User: The most distinctive thing about this site on SRP19, an archaeal protein, is one asparagine near the end of a target helix, with binder residues crowding around it. Here are the two chains.
Target, SRP19: MSEDRAIVIYPEYFDFNLNRSQGRKVPVNISVKKPNVEEIFGILKNLGSSVKKSQKSHSSNWHSELGSINLFYEGTKVSLLHKIGKELKIIRKTD
Binder, the starting nanobody: QVQLVESGGGVVQPGRSLRLSCAASGSVSRIHTMGWYRQAPGKQRELVASIQVRTGTTNYADSVKGRFTISRDNSKNTMYLQMNSLKPEDTAVYYCYAWTAGRDSSGRRTYPDYWGQGTQVTVSS

In silico complex, binder last:
């Protein structure tokens, strides 16, 4: 059976100011200050599968207007999150 | 801030090849991803191929894998799409695309995209 995995990505996953219980999902060395959905969407929209922005925010962050991203991805969520974090560091260095 | 100019479109028979070019000018140092999208009549614009400028990492739509190759010449700020084994279903307007990172006048990070005007590719006997 071959299936795409439905994945939800929250910007909080990459926020170095959050601990893991607050929503961070990657190591701090591939985290950035104030991650946002637009940069993550730009990283992801060229990966092929359907990528859609959403207004749904991470449940632990009521101050956030960050939203989320929904996509289908053939790899694991963990591997995707690490790719995104590494790309975020690259984008922030050339900014 | 970024201008994109496509070339290389045309009319070809099935099974033939075309090479598209996209020349980028302006604030080219801000470009992080370049790519090709296409739009056939009555259909939504779809990603064909993309390339991450700094790493050379590529991505392809399933419908073109093995037939199309994206590449970039960093010294010329030019991206190419080699299209081999063309099929009638490849008929579309092909758009060059660039995704950038910059800042607005208040210093906030922005991630604008830029589009070329498009070049027609027609595959028919």
Counting straight along each chain, that asparagine is the target's N46. What meets it, and what surrounds it?

Model: Nothing here was tested at the bench; a model predicts the structures and every effect on binding. In the starting design, the binder's Y37 and S50 hydrogen-bond to N46, as does N59, with S50 and N59 reaching its backbone. T33 and L47 pack against it too. Nearby, the binder's W99 lies over the target's E39, G42, I43 and I91, mixing greasy and polar surface. Charge matters at the edges: binder residues R103 and R109 both pair with the target's D95, and D113 pairs with K45.

User: Start with H32Q, in CDR1. H32 packs on the target's I91 and T94 and hydrogen-bonds to T94. What is the expected affinity change for the H32Q variant?

Model: An increase, by prediction, so H32Q becomes the best design so far. Q32 keeps the hydrogen bond to T94 and the packing on I91, but no longer packs on T94. Elsewhere, the binder's T55 now packs on I90 and Y111 hydrogen-bonds to N36. Those additions may account for the gain, since the contacts of Q32 itself do not.

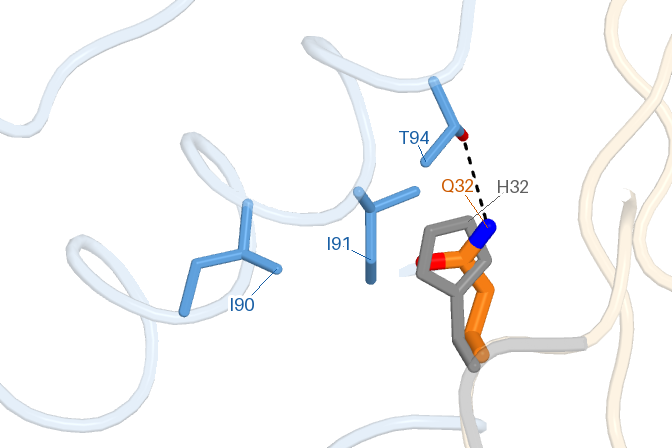
Close-up of H32Q on the binder, with the old side chain in gray, the new one in orange and the target's I90, I91 and T94 in blue. Only one of the repeated predictions is pictured each time, with dashes for its possible hydrogen bonds; some don't hold up in repeat predictions, and the text doesn't count them.

User: Now three mutations together: T33F in CDR1, with P112G and D113E late in CDR3. T33 packs on N46, P112 has no steady contact with the target, and D113 forms a salt bridge with K45. Should this set go into the affinity-maturation round?

Model: Yes; it is predicted to boost binding, and all three mutations are carried forward. F33 reaches I43 and E87 as well as N46. E113 keeps the salt bridge with K45, and G112 still touches nothing steadily. R103 also packs on D95 now, while W99 loses its packing on I43. The larger aromatic ring at 33 is a plausible contributor, but this design alone cannot divide the credit among the three.

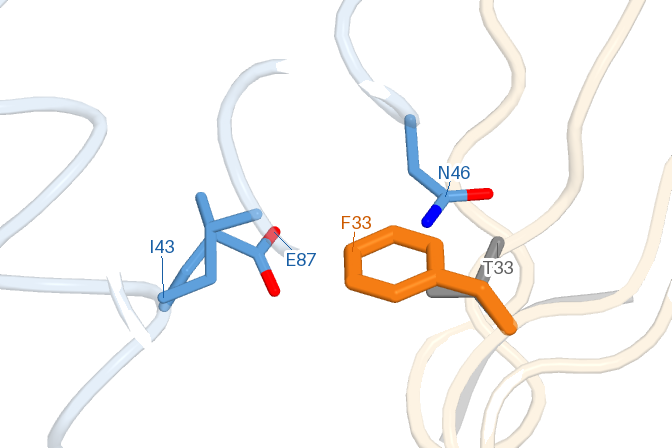
Close-up of T33F on the binder, with the target's I43, N46 and E87.

User: Next is R109A, in CDR3. R109 has a salt bridge with the target's D95, yet it also packs on R92, which carries the same charge. If R109A were made, would predicted binding to the target suffer?

Model: Yes, modelled binding would suffer, so R109 stays. A109 has no steady contact with the target. F33 gains packing on I91 and Y97 gains packing on K45, but neither makes up the difference. The likely reason is that alanine is too short and has no charge to offer D95, a loss that seems to outweigh any relief from the crowding of like charges at R92.

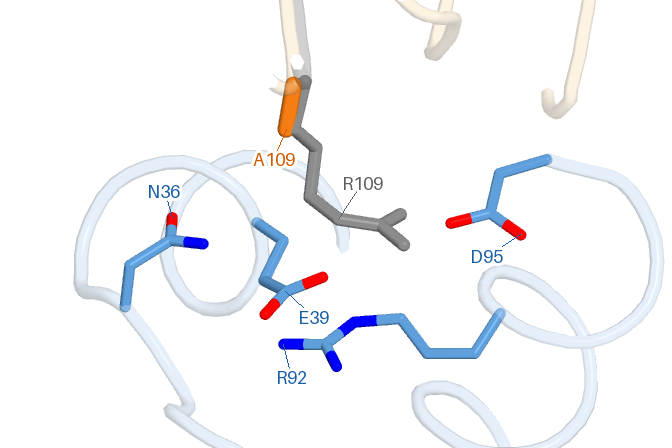
Close-up of R109A on the binder, with the target's N36, E39, R92 and D95.

User: Take E113F. E113 holds the salt bridge with the target's K45. Claim: the E113F variant and the best design so far are predicted to bind the target about equally. True or false?

Model: True, about equally by prediction, and E113 is kept. F113 gives up the salt bridge but packs on F41, G42 and K45. F33 also picks up G42 and I91, and S50 gains a hydrogen bond to N46, while L47 stops packing on N46. A reasonable inference is that the new nonpolar contact roughly pays for the lost charge pair.

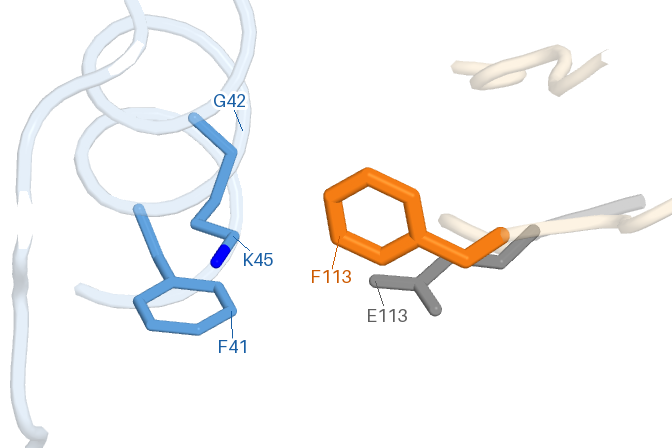
Close-up of E113F on the binder, with the target's F41, G42 and K45.

User: What about F33T, which puts threonine back at 33 but leaves G112 and E113 in place? F33 packs on I43, N46 and E87. Tell me what F33T is predicted to do to affinity for the target.

Model: It lowers it, so F33 remains. T33 touches only N46, by packing and a hydrogen bond, and L47 loses its packing on N46. Threonine is probably too small to cover I43 and E87. Because this design changes position 33 alone, it suggests that phenylalanine really was helping within the earlier set of three.

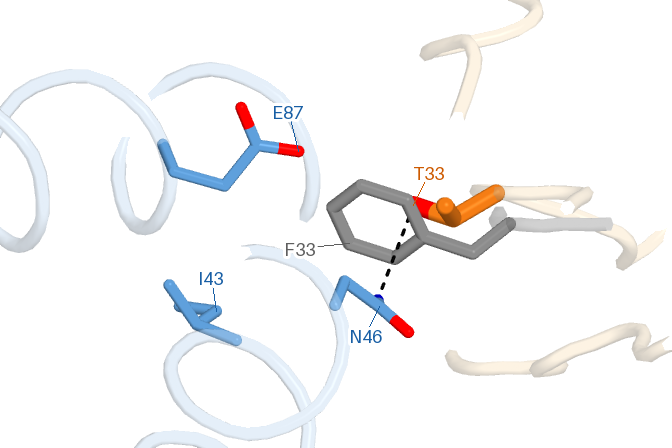
Close-up of F33T on the binder, with the target's I43, N46 and E87.

User: Then F33Y, which keeps the ring and adds a hydroxyl. The starting contacts are the same: I43, N46 and E87. What is the expected affinity change for the F33Y variant?

Model: None to speak of in the predictions, so F33 stays. Y33 keeps all three contacts, adds packing on I91 and hydrogen-bonds to E87, while L47 again loses N46. The ring is retained, which probably explains why binding holds. The extra hydrogen bond brings no visible benefit.

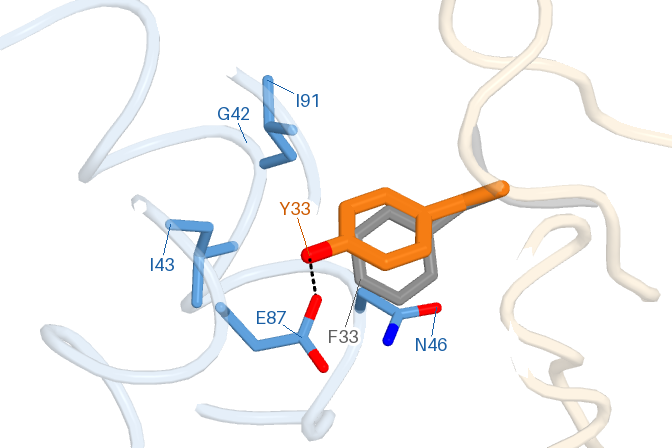
Close-up of F33Y on the binder, with the target's G42, I43, N46, E87 and I91.

User: Moving to CDR2, R54H. R54 packs on the target's I90 and T94. Should R54H go into the affinity-maturation round?

Model: Optional; predicted binding seems unaffected, and R54 is kept. H54 still packs on T94 but lets go of I90. R103 also loses both its packing on D95 and its salt bridge there. The contacts alone would suggest a loss, so they don't explain the level result; perhaps those particular contacts contribute little.

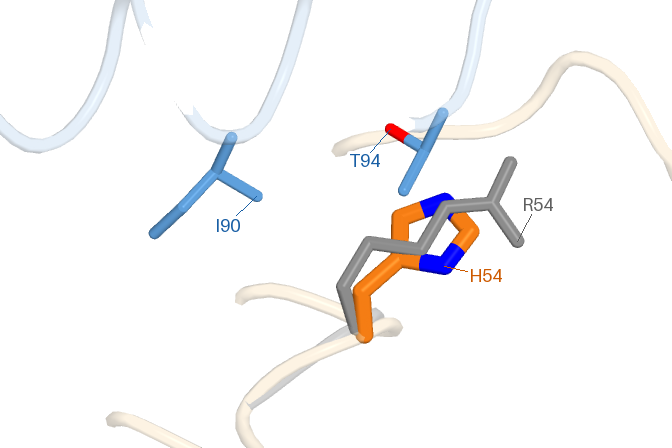
Close-up of R54H on the binder, with the target's I90 and T94.

User: Q32H would restore the starting histidine in CDR1, now beside F33. Q32 packs on I91 and hydrogen-bonds to T94. If Q32H were made, would predicted binding to the target suffer?

Model: No, it is expected to hold steady, and Q32 stays. H32 trades the T94 hydrogen bond for one to E87 and packs on I90 and I91. T55 loses I90, and the binder's D62 gains a hydrogen bond to S49. The exchange looks roughly even. Glutamine's earlier advantage over histidine does not reappear here, so it may depend on the surrounding residues.

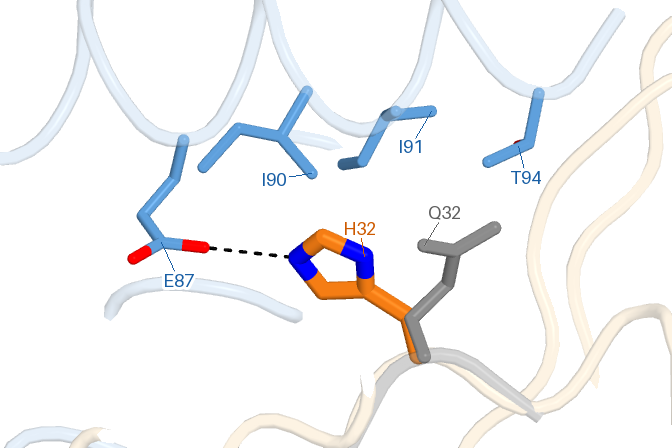
Close-up of Q32H on the binder, with the target's E87, I90, I91 and T94.

User: Now N59W, in CDR2. In the best design so far, N59 packs on the target's L47. Claim: the N59W variant and the best design so far are predicted to bind the target about equally. True or false?

Model: False; the variant is predicted to bind better, and N59W is carried forward. W59 packs on both L47 and G48, and its side chain hydrogen-bonds to the backbone of L47. F33 loses its packing on I43 along the way. The likely advantage is size: a broad aromatic side chain covers more of this stretch than asparagine can, and it can still form a hydrogen bond.

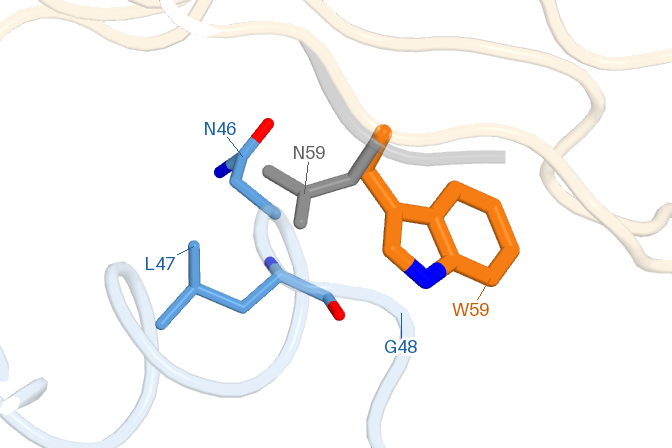
Close-up of N59W on the binder, with the target's N46, L47 and G48.

User: Next to R54 sits T55, which packs on I90. Tell me what T55S is predicted to do to affinity for the target.

Model: It leaves it unchanged, so T55 stays. S55 makes only slight contact with I90. Serine lacks threonine's methyl group, so weaker packing is unsurprising, and that small contact probably matters little to the whole.

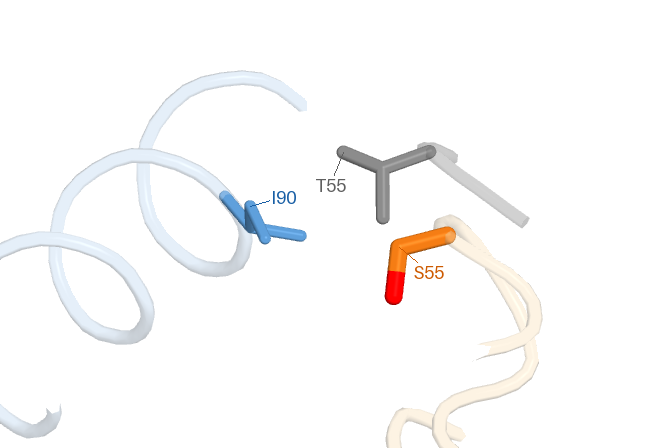
Close-up of T55S on the binder, with the target's I90.

User: In CDR3, R103K swaps one positive side chain for another. R103 packs on the target's D95 and forms a salt bridge with it. What is the expected affinity change for the R103K variant?

Model: None to speak of, by prediction, and R103 is retained. K103 still packs on D95, though the salt bridge is no longer seen, and Y111 loses its packing on N36. Lysine keeps the positive charge close to a negative residue, which may be enough here.

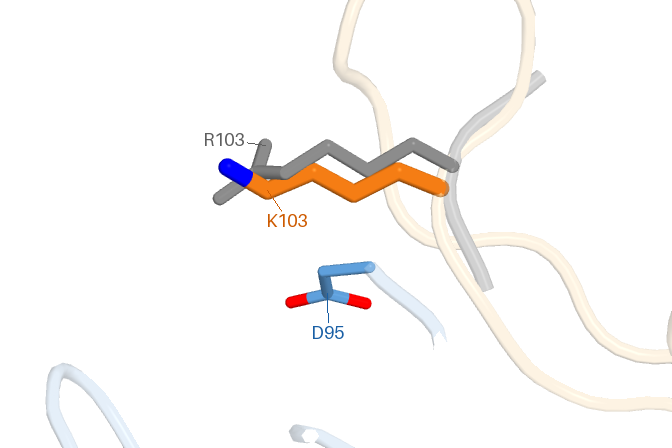
Close-up of R103K on the binder, with the target's D95.

User: Back to position 109, with R109S. As before, R109 packs on R92 and forms a salt bridge with D95. Should R109S go into the affinity-maturation round?

Model: No; it is predicted to undermine binding, so R109 stays. S109 has no steady contact with the target, and R103 now sits near the like-charged R92. Serine is polar but short and uncharged, so, like alanine, it probably cannot replace what arginine does beside D95.

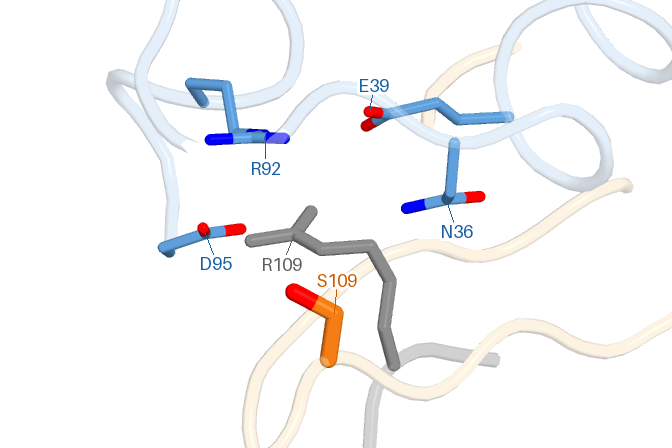
Close-up of R109S on the binder, with the target's N36, E39, R92 and D95.

User: Another set of three: W59F, R103W and E113Y. W59 packs on L47 and G48 and hydrogen-bonds to the backbone of L47; R103 packs on D95 and pairs with its charge; E113 has its salt bridge with K45. If all three were made, would predicted binding to the target suffer?

Model: Yes, modelled binding would suffer badly, and none of the three is kept. F59 still packs on L47 and G48 but loses the hydrogen bond. W103 packs on D95 without a salt bridge, and Y113 only grazes E38, F41 and G42. Y97 gains contacts with N46 and R109 pairs with E39, yet the design still falls far behind. Losing one hydrogen bond and two charge pairs together may be the trouble, but the blame cannot be assigned to any single mutation.

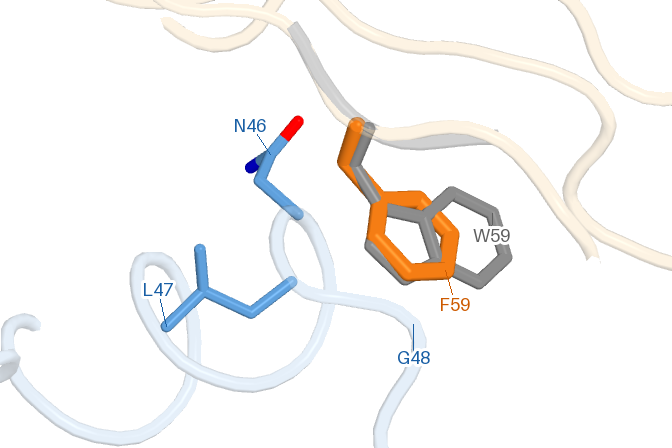
Close-up of W59F on the binder, with the target's N46, L47 and G48.

User: Return to CDR1 for Q32L. Q32 packs on I91 and hydrogen-bonds to T94. Claim: the Q32L variant and the best design so far are predicted to bind the target about equally. True or false?

Model: False; the variant is predicted to bind better, and Q32L is carried forward. L32 gives up the hydrogen bond but packs on both I91 and T94. Around it, R30 gains a hydrogen bond to the backbone of D95, while R54 packs on K93 and hydrogen-bonds to T94. R109 loses its salt bridge with D95, and Y111 its hydrogen bond to N36. A nonpolar side chain suits I91, which is probably part of the gain, alongside the new contacts of R30 and R54.

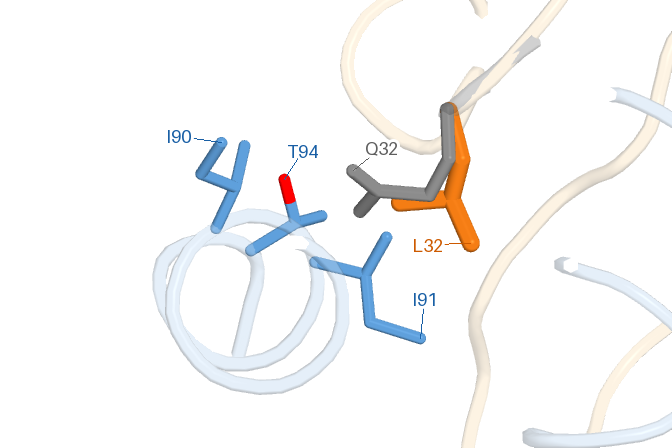
Close-up of Q32L on the binder, with the target's I90, I91 and T94.

User: With L32 in place, consider F33L. F33 now packs on N46, L47 and E87. Tell me what F33L is predicted to do to affinity for the target.

Model: It lowers it, and by a large margin, so F33 stays. L33 packs only on N46. Q52 also loses its packing on E87, and R54 its hydrogen bond to T94. Leucine is nonpolar but has no ring, so greasy character alone seems insufficient here; the flat aromatic group appears to be what counts.

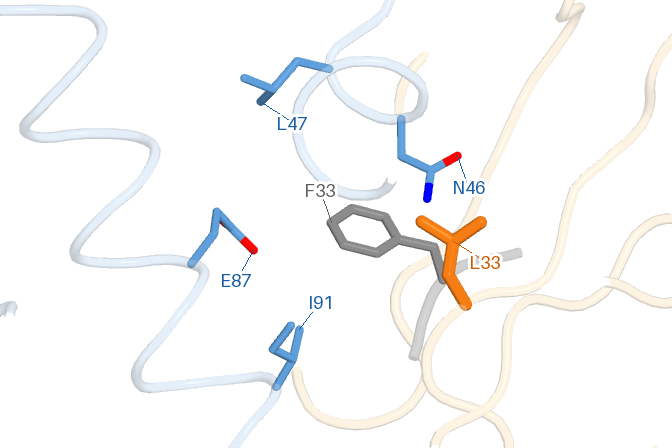
Close-up of F33L on the binder, with the target's N46, L47, E87 and I91.

User: And R103K again, now that L32 is present? R103 forms a salt bridge with D95. What is the expected affinity change for the R103K variant?

Model: None to speak of, as predicted, and R103 stays. K103 forms the same salt bridge with D95. Either positive side chain seems able to do this job.

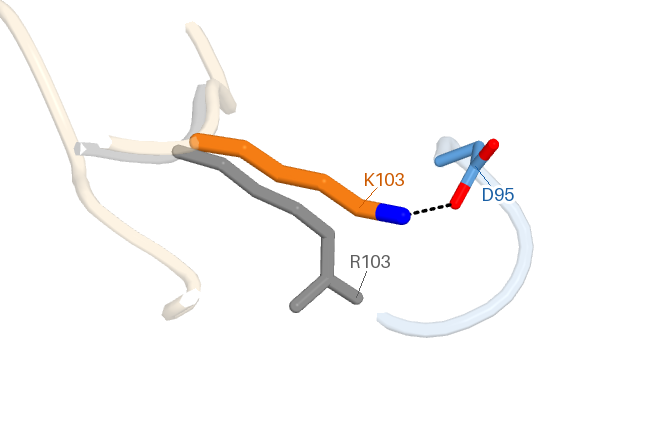
Close-up of R103K on the binder, with the target's D95.

User: So which design comes out on top, and what does this target want from a binder?

Model: The overall best is the design carrying H32L, T33F, N59W, P112G and D113E relative to the start. It is predicted to bind far better than the starting nanobody, though whether it binds at all is unknown.
Best design: QVQLVESGGGVVQPGRSLRLSCAASGSVSRILFMGWYRQAPGKQRELVASIQVRTGTTWYADSVKGRFTISRDNSKNTMYLQMNSLKPEDTAVYYCYAWTAGRDSSGRRTYGEYWGQGTQVTVSS

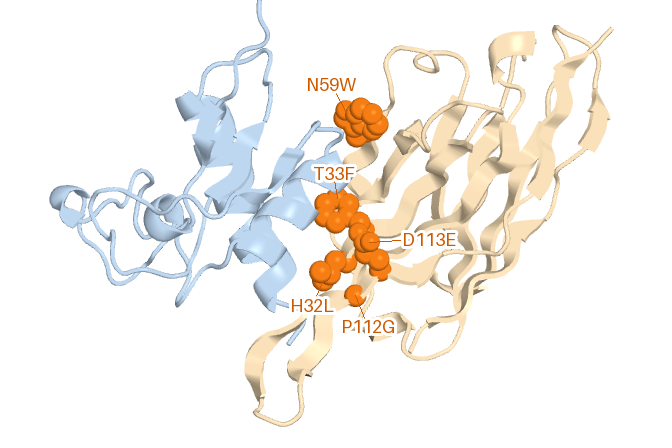
The whole complex, with the target in pale blue, the binder in pale orange and the side chains that differ from the start as orange spheres.

The predictions favor an aromatic residue at binder position 33, set against the target's N46, L47 and E87. Phenylalanine and tyrosine come out level, while threonine and leucine both lose. At 32, facing I91 and T94, they favor nonpolar leucine over glutamine, with histidine no better than glutamine. At 59, tryptophan beats asparagine by covering L47 and G48; phenylalanine there was tried only alongside other changes, so its own effect is unknown.

Position 109 favors a long, positive arginine despite its closeness to R92, and cutting it back to alanine or serine is best avoided. Position 103 accepts arginine or lysine near D95. Tryptophan there appears only in the set that failed badly, so it is a doubtful choice rather than a proven fault. At 113, a negative side chain can pair with K45, but phenylalanine does as well by packing. R54 and T55 tolerate the modest changes tried.

W99, S50 and Y111 also carry much of the modelled interface, over the I43 and I91 surface, N46 and E39 respectively. They were never varied, so their importance is inferred from contacts alone. In short, the predictions favor aromatic cover around N46 to G48, a nonpolar side chain on I91, and positive charge near D95. They warn against small replacements at 33 and 109, and against giving up several polar contacts at once.